Mutating a nanobody against an AlpA family phage regulatory protein

The site on this target, an AlpA family phage regulatory protein from Burkholderiales, posed a problem of mixed chemistry. Its helices and loops placed aromatic rings close to both positive and negative charges, so a binder had to cover nonpolar surface without stranding a charged group away from water.

Target sequence: MEKLQALQVEMPQAGYIRQAGLLEVLPISPATLWRWVNKDAFPKPVKLSSRVTAWRFDEVRCWLQANG

Starting nanobody: QVQLQESGGGLVQAGGSLRLSCAASGNIGVIIDFGWYRQAPGKERELVASITNYGRTNYADSVKGRFTISRDNAKNTVYLQMNSLKPEDTAVYYCAAEILLPSGRVLSGGSDYNYWGQGTQVTVSS

Backbone model:
Amino acid sequence: MEKLQALQVEMPQAGYIRQAGLLEVLPISPATLWRWVNKDAFPKPVKLSSRVTAWRFDEVRCWLQANG
Amino acid sequence: QVQLQESGGGLVQAGGSLRLSCAASGNIGVIIDFGWYRQAPGKERELVASITNYGRTNYADSVKGRFTISRDNAKNTVYLQMNSLKPEDTAVYYCAAEILLPSGRVLSGGSDYNYWGQGTQVTVSS
């Protein structure tokens, strides 16, 4: 509940969030985040360019709502 | 304060079926992953099956086609349907989970599972 409310208040309604921003609202290590991605337990990121990897904000929000 | 409680073990004839259940209780945020492990006497504990919160499953080769893992996220419960049981399936079966607490804390670094049940005995007689 509290995580969903915090994310809904602070995250953009649409668009993308990069790893640093995501880890500010989901306080886990980068290693944990990628372990979850790799075992299909968290939304996969998209490459916006060769140097920019980000998550769709809608997918992160849905993940939190569906799991919590 | 989080507890995992297995049930459904027992004695069964070869070729029979059992369904194990494991319910997570306490102050749970998100259950990322459930796993079933087993340990037979004199052997190392081995992963039998796992299931993520998205429903991705993995199975040990020795149980593929006979065992089915499933979960009910509303009840924080994982199941293991064990069909066509063989004497070599005899073991203590343990439920394990990776759980994110509501505070957002997860064990860092190296462990897939941070909570374990006490185990339930499954004995398959010939």

Residues were numbered sequentially along each chain, without an antibody numbering scheme. All structures and binding effects here were computed, not measured, and could be mistaken.

In the starting model, the binder's CDR1 and CDR3 loops met the target's helical residues Arg35, Trp36, Lys39 and Trp63, while CDR2 lay along the target loop from Asp40 to Pro43. Each mutant was made from, and compared with, the parent sequence, meaning the best design up to that point.

Introducing R56D gave a predicted decline in binding. The binder's Arg56, in CDR2, had rested against the target's Asp40 and hydrogen-bonded to the backbone of its Asn38. The mutant had no reliable pose, but a carboxylate placed beside Asp40 would plausibly have been repelled.

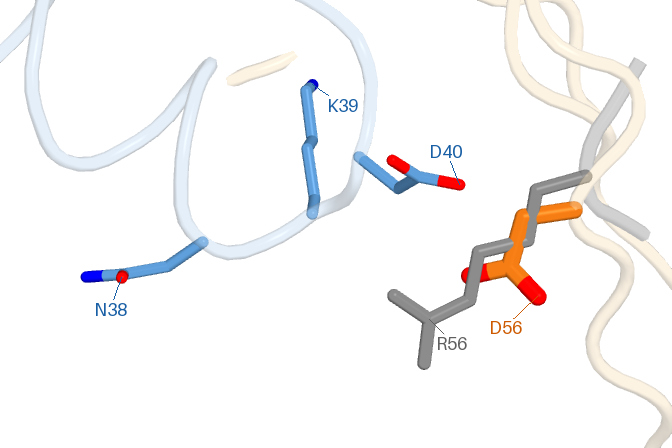
R56D near the target's Asn38, Lys39 and Asp40, with the old side chain gray, the new one orange and target residues blue. Each close-up shows one of several predicted models, with close polar atoms joined by dashes; the text goes by what most predictions agree on, which may be fewer bonds.

For mutant D112P, predicted binding was enhanced. The binder's Asp112, in CDR3, had formed a salt bridge with the target's Arg35. Proline made no steady contact, but the binder's Leu100 now packed against the target's Trp63. Proline restricts the backbone and may have favored a useful loop shape, worth more than the lost ion pair. This mutant became the parent sequence.

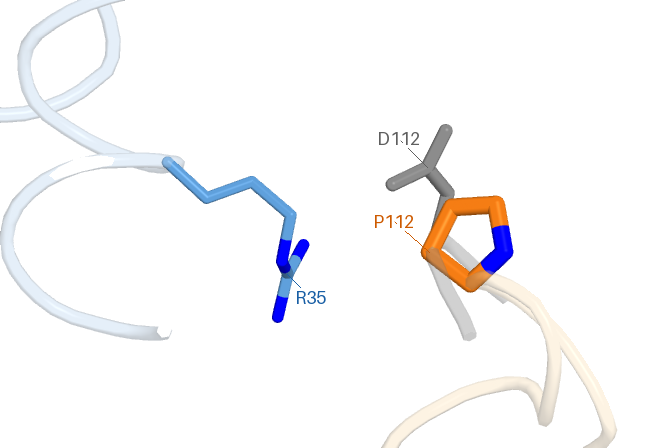
D112P beside the target's Arg35.

E98L probably left the binder holding the target far less tightly. The binder's Glu98, in CDR3, had formed salt bridges with the target's Arg35 and Lys39, and had both hydrogen-bonded to and packed against Trp36. Leucine could offer only the packing, and no convincing pose emerged. Those target groups apparently needed a charged, hydrogen-bond-accepting partner.

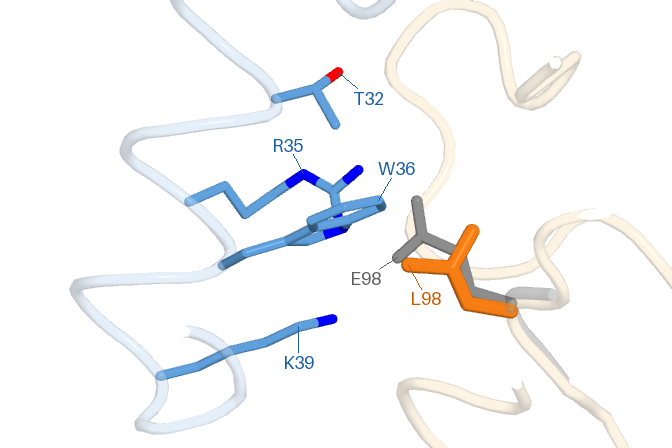
E98L overlaid on the parent's pose, with the target's Thr32, Arg35, Trp36 and Lys39.

Relative to the parent sequence, I32K was likely to be highly detrimental to binding. The binder's Ile32, in CDR1, had packed against the target's Trp36 and Trp63. The lysine mutant could not be placed with confidence, perhaps because it brought a positive charge into a nonpolar contact close to the target's Lys39.

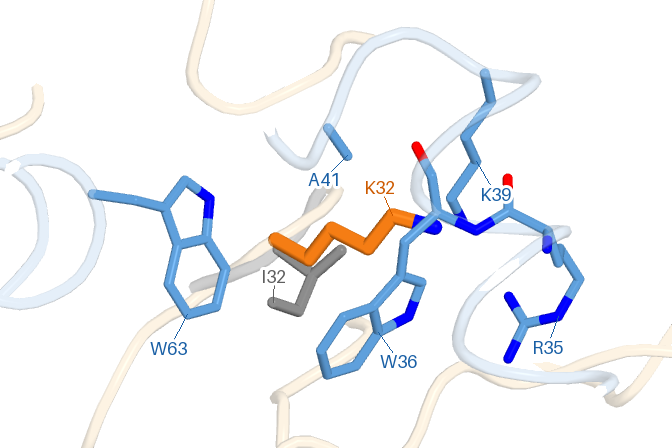
I32K overlaid on the parent's pose, with the target's Arg35, Trp36, Lys39 and Trp63.

With P102L came essentially no shift in predicted binding. The binder's Pro102, in CDR3, had met the target's Met1 through packing and a backbone hydrogen bond. Leucine instead packed against Glu2 and made backbone hydrogen bonds with Lys3 and Leu4, while the binder's Thr52 lost contact with the target's Ala41. The exchange seemed about even, and the parent was kept.

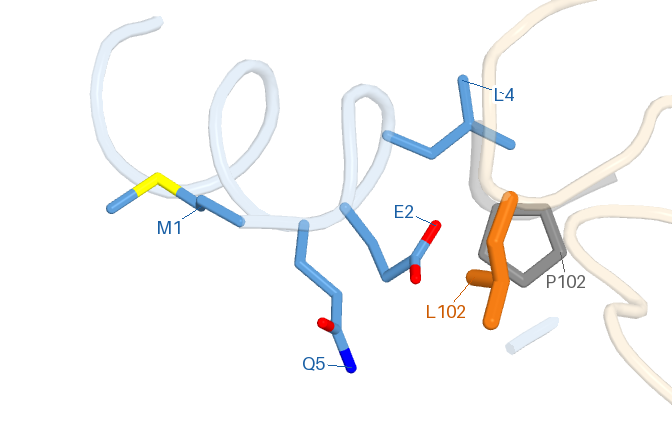
P102L with the target's Met1, Glu2, Leu4 and Gln5.

In mutant G29H+I32Y, predicted binding was greatly diminished. Both positions lay in CDR1, where Gly29 had grazed the target's Asn67 and Gly68, and Ile32 had rested on the target's tryptophans. No dependable pose was found. Either new ring might have crowded the interface, and their effects could not be separated.

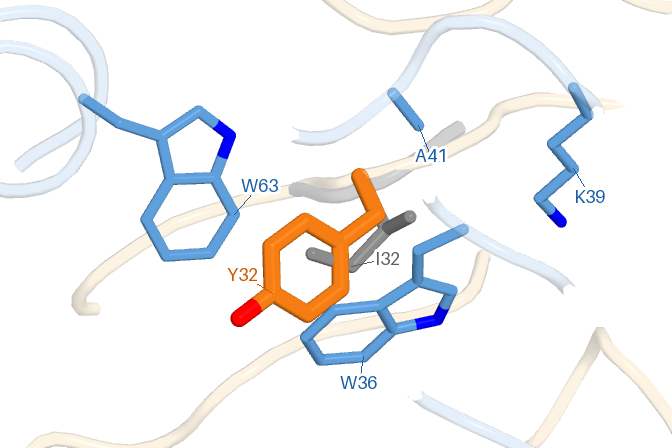
I32Y from G29H+I32Y, overlaid on the parent's pose, with the target's Trp36, Lys39, Ala41 and Trp63.

P102M probably made the binder grip the target more tightly. Like leucine, methionine gave up proline's contacts with the target's Met1 for backbone hydrogen bonds with Lys3 and Leu4, but it packed against Leu4 and Gln5 as well as Glu2. The binder's Asn27 also gained a hydrogen bond to Glu2. Since leucine had made the same backbone bonds without benefit, the longer, flexible side chain likely mattered. This mutation joined D112P in the parent sequence.

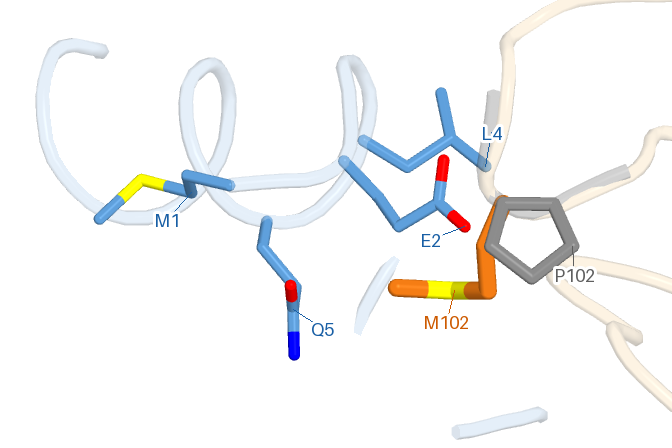
P102M with the target's Met1, Glu2, Leu4 and Gln5.

G29E was expected to harm binding severely. Like the glycine it replaced, glutamate only brushed the target's Leu4, Asn67 and Gly68. The losses came elsewhere, as the binder's Asn27, Thr52 and Leu100 parted from the target's Glu2, Lys39 and Leu4, respectively. A side chain here may have disturbed how the loops sat while earning nothing itself.

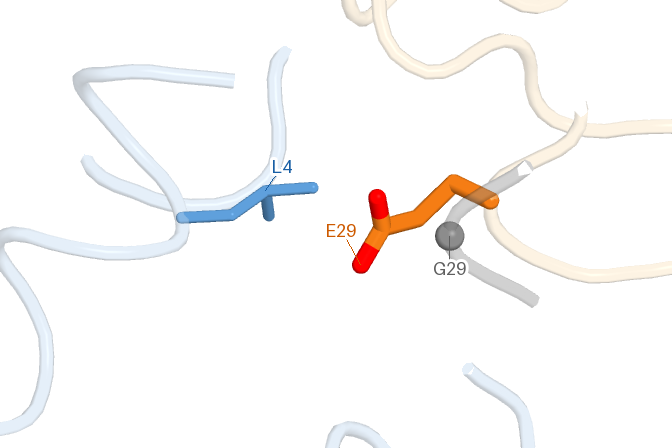
G29E near the target's Leu4.

Introducing D33N+R56Y brought a steep decline in predicted binding. The binder's Asp33, in CDR1, had formed a salt bridge with the target's Lys39, and in this parent Arg56 had one with Asp40, alongside its earlier contacts. Neutral replacements could sustain neither bridge, and the mutant lacked a credible pose. Lost charge pairing was a reasonable explanation, though neither mutation could be singled out.

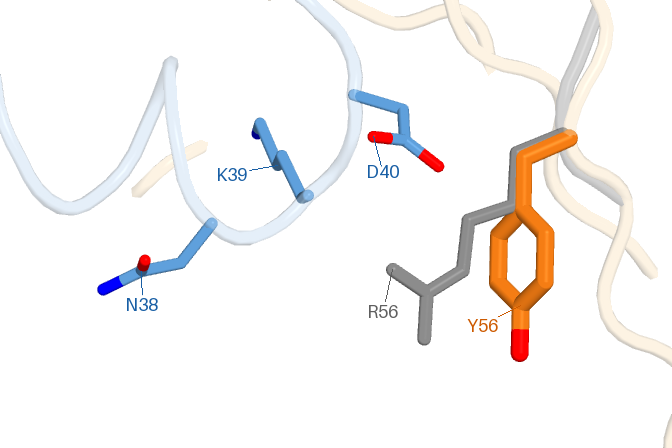
R56Y from D33N+R56Y, overlaid on the parent's pose, with the target's Asn38, Lys39 and Asp40.

For mutant V30A+G109A, modelled binding fell sharply. The binder's Val30, in CDR1, had packed against the target's Trp63 and Asn67, whereas alanine reached only Asn67. In CDR3, Gly109 had skimmed the target's Arg35, and its replacement skimmed Pro27. The pose shifted, and the binder's Asn27, Tyr54 and Leu100 lost contacts while Thr52, Asn53 and Pro112 gained others. Leaving Trp63 less covered may have been costly, but either mutation could have caused the shift.

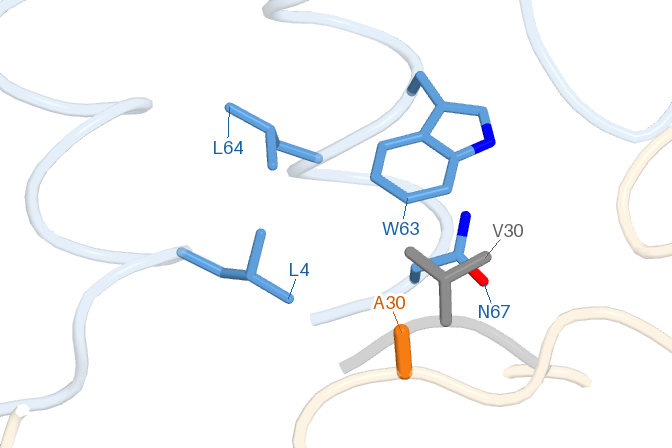
V30A from V30A+G109A, with the target's Leu4, Trp63, Leu64 and Asn67.

Y54F probably left the binder attached about as tightly as before. The binder's Tyr54, in CDR2, had packed against the target's Asp40, Ala41, Phe42 and Trp63. Phenylalanine kept these contacts and also reached Pro43, suggesting that the ring did the work and the hydroxyl was dispensable. The parent retained tyrosine.

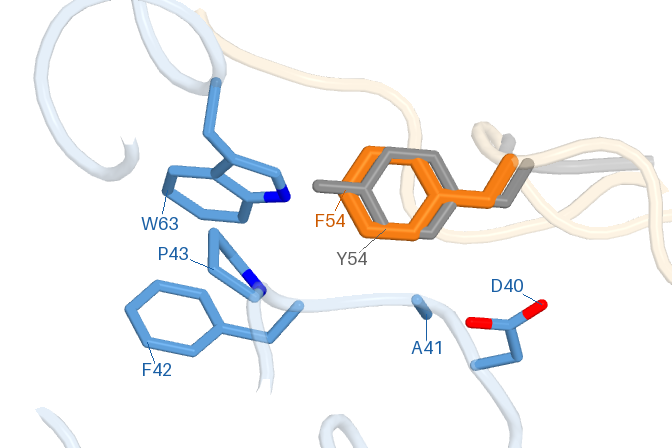
Y54F with the target's Asp40, Ala41, Phe42, Pro43 and Trp63.

Compared with the parent sequence, G29A was likely detrimental to binding. Alanine still grazed the target's Asn67 and Gly68 but no longer Leu4, and the binder's Met102 lost its packing against the target's Leu4 and Gln5. Since a methyl group cost something and glutamate cost more, the position seemed to need glycine's small size or backbone freedom.

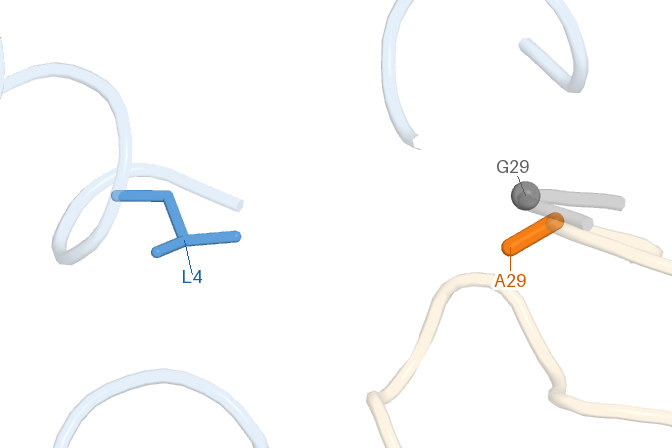
G29A near the target's Leu4.

Introducing I32K+L101Q produced a large predicted drop in binding, with no trustworthy pose. The binder's Ile32 had covered the target's Trp36 and Trp63, while Leu101, in CDR3, had only lightly touched its Leu4. Lysine alone had already fared badly in an earlier parent, so it probably sufficed to explain this result, leaving the glutamine's effect unknown.

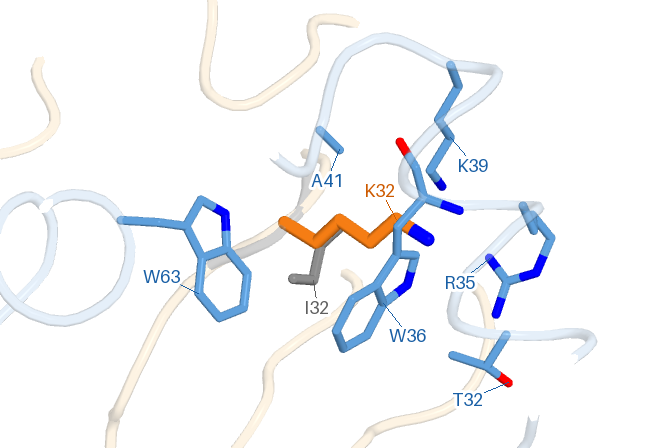
I32K from I32K+L101Q, overlaid on the parent's pose, with the target's Arg35, Trp36, Lys39 and Trp63.

In mutant T52H, computed binding was much diminished. The binder's Thr52, in CDR2, had packed against the target's Lys39 and hydrogen-bonded to the backbone of Asp40. Histidine gave no well-defined pose. Its ring was probably too bulky for a place where a short hydroxyl side chain had approached the target's main chain.

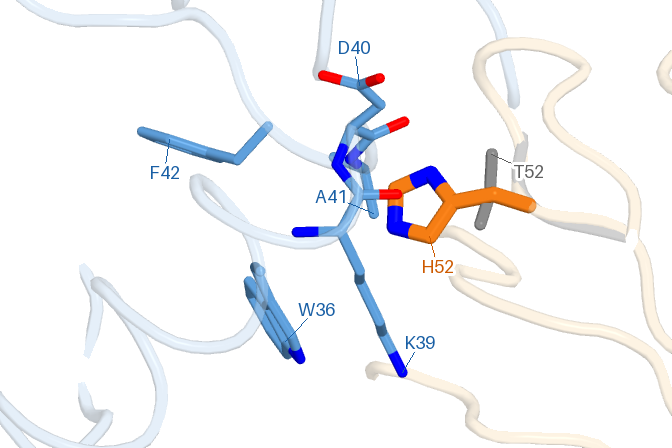
T52H overlaid on the parent's pose, with the target's Trp36, Lys39, Asp40 and Ala41.

V106I probably left the strength of binding about the same. The binder's Val106, in CDR3, had packed against the target's Trp36, and isoleucine did likewise. The extra carbon found no new partner, and the mutation was not carried forward.

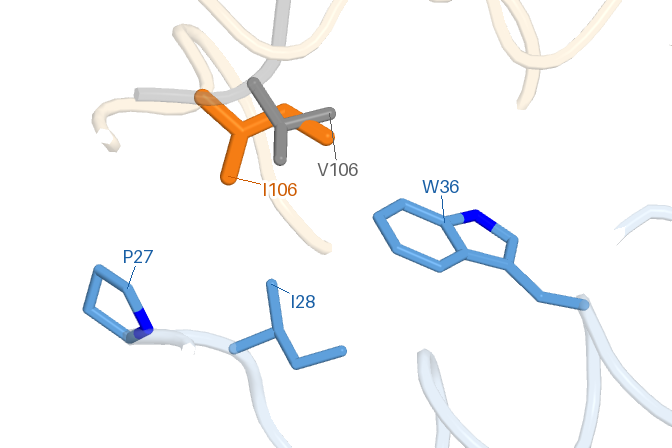
V106I with the target's Pro27, Ile28 and Trp36.

R56K+V106L was likely beneficial for binding. The binder's Lys56 still packed against the target's Asp40, though without arginine's salt bridge there or its hydrogen bond to Asn38. Leu106 packed against the target's Trp36, as valine had. The contacts did not explain the gain, and neither mutation was tested alone. Both entered the parent sequence.

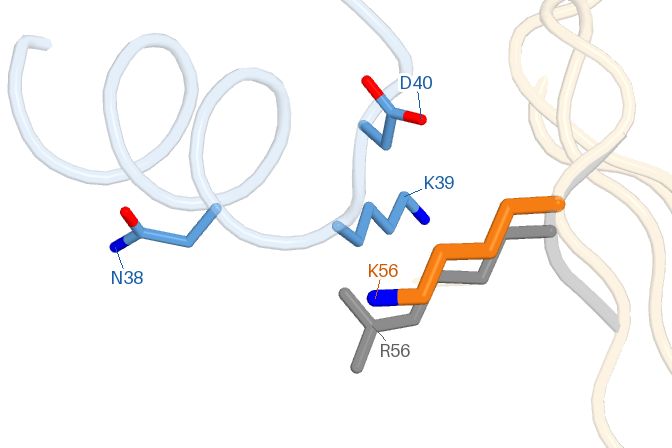
R56K from R56K+V106L, with the target's Asn38, Lys39 and Asp40.

Introducing S111N gave no real shift in predicted binding. Neither serine nor asparagine at this CDR3 position made lasting contact with the target, so the swap presumably had little to act on. The parent kept serine.

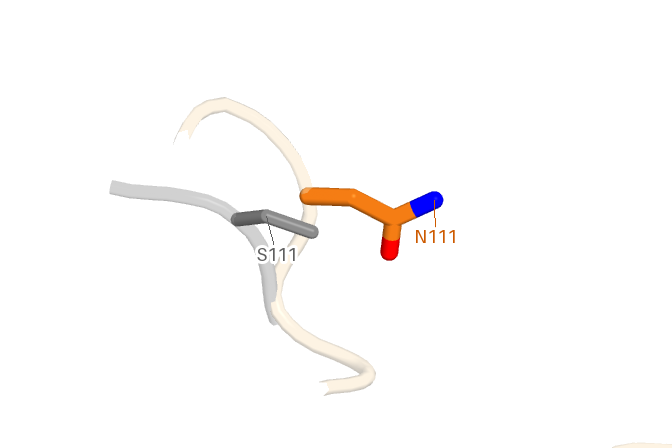
S111N, with no target residue close enough to be drawn.

For mutant D33E, predicted binding was preserved. Glutamate maintained the salt bridge that the binder's Asp33 had made with the target's Lys39 and added packing against that lysine. Charge seemed to matter more than length, and aspartate stayed.

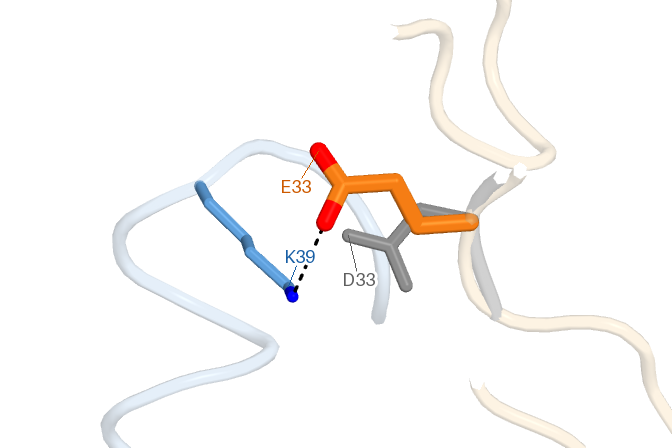
D33E beside the target's Lys39.

The best design overall was R56K+P102M+V106L+D112P. It was predicted to bind far better than the starting nanobody, although its modelled interface carried only moderate confidence.

Final sequence: QVQLQESGGGLVQAGGSLRLSCAASGNIGVIIDFGWYRQAPGKERELVASITNYGKTNYADSVKGRFTISRDNAKNTVYLQMNSLKPEDTAVYYCAAEILLMSGRLLSGGSPYNYWGQGTQVTVSS

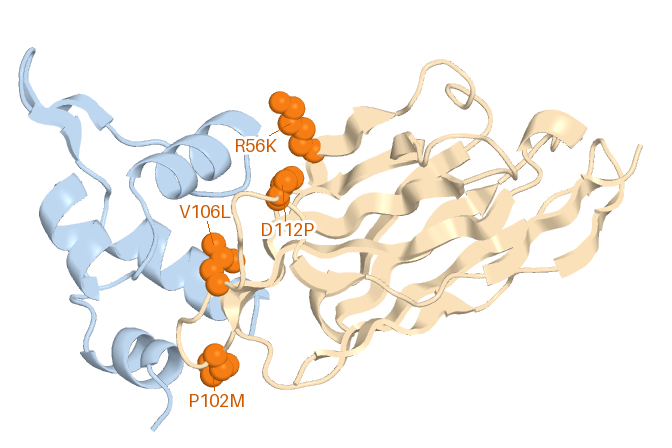
The final complex, with the target pale blue, the binder pale orange and side chains that differ from the start as orange spheres.

Taken together, the predictions favored nonpolar cover for the target's Trp36 and Trp63, supplied by the binder's Val30, Ile32, an aliphatic residue at 106 and an aromatic ring at 54, either tyrosine or phenylalanine. Beside that cover they favored acidic side chains, with Glu98 facing the target's Arg35, Trp36 and Lys39, and aspartate or glutamate at binder position 33 facing Lys39. The target's Asp40 was best met by the binder's small Thr52 and a basic residue at 56. In CDR3, the models preferred methionine at 102, lying along the target's N-terminal segment, and proline at 112, even at the cost of a salt bridge.

The predictions argued against lysine at binder position 32, a side chain at 29, a bulky ring at 52, an acid at 56 and loss of the carboxylate at 98. They also cautioned against the paired changes that removed the charges at 33 and 56, or shortened Val30 while enlarging Gly109.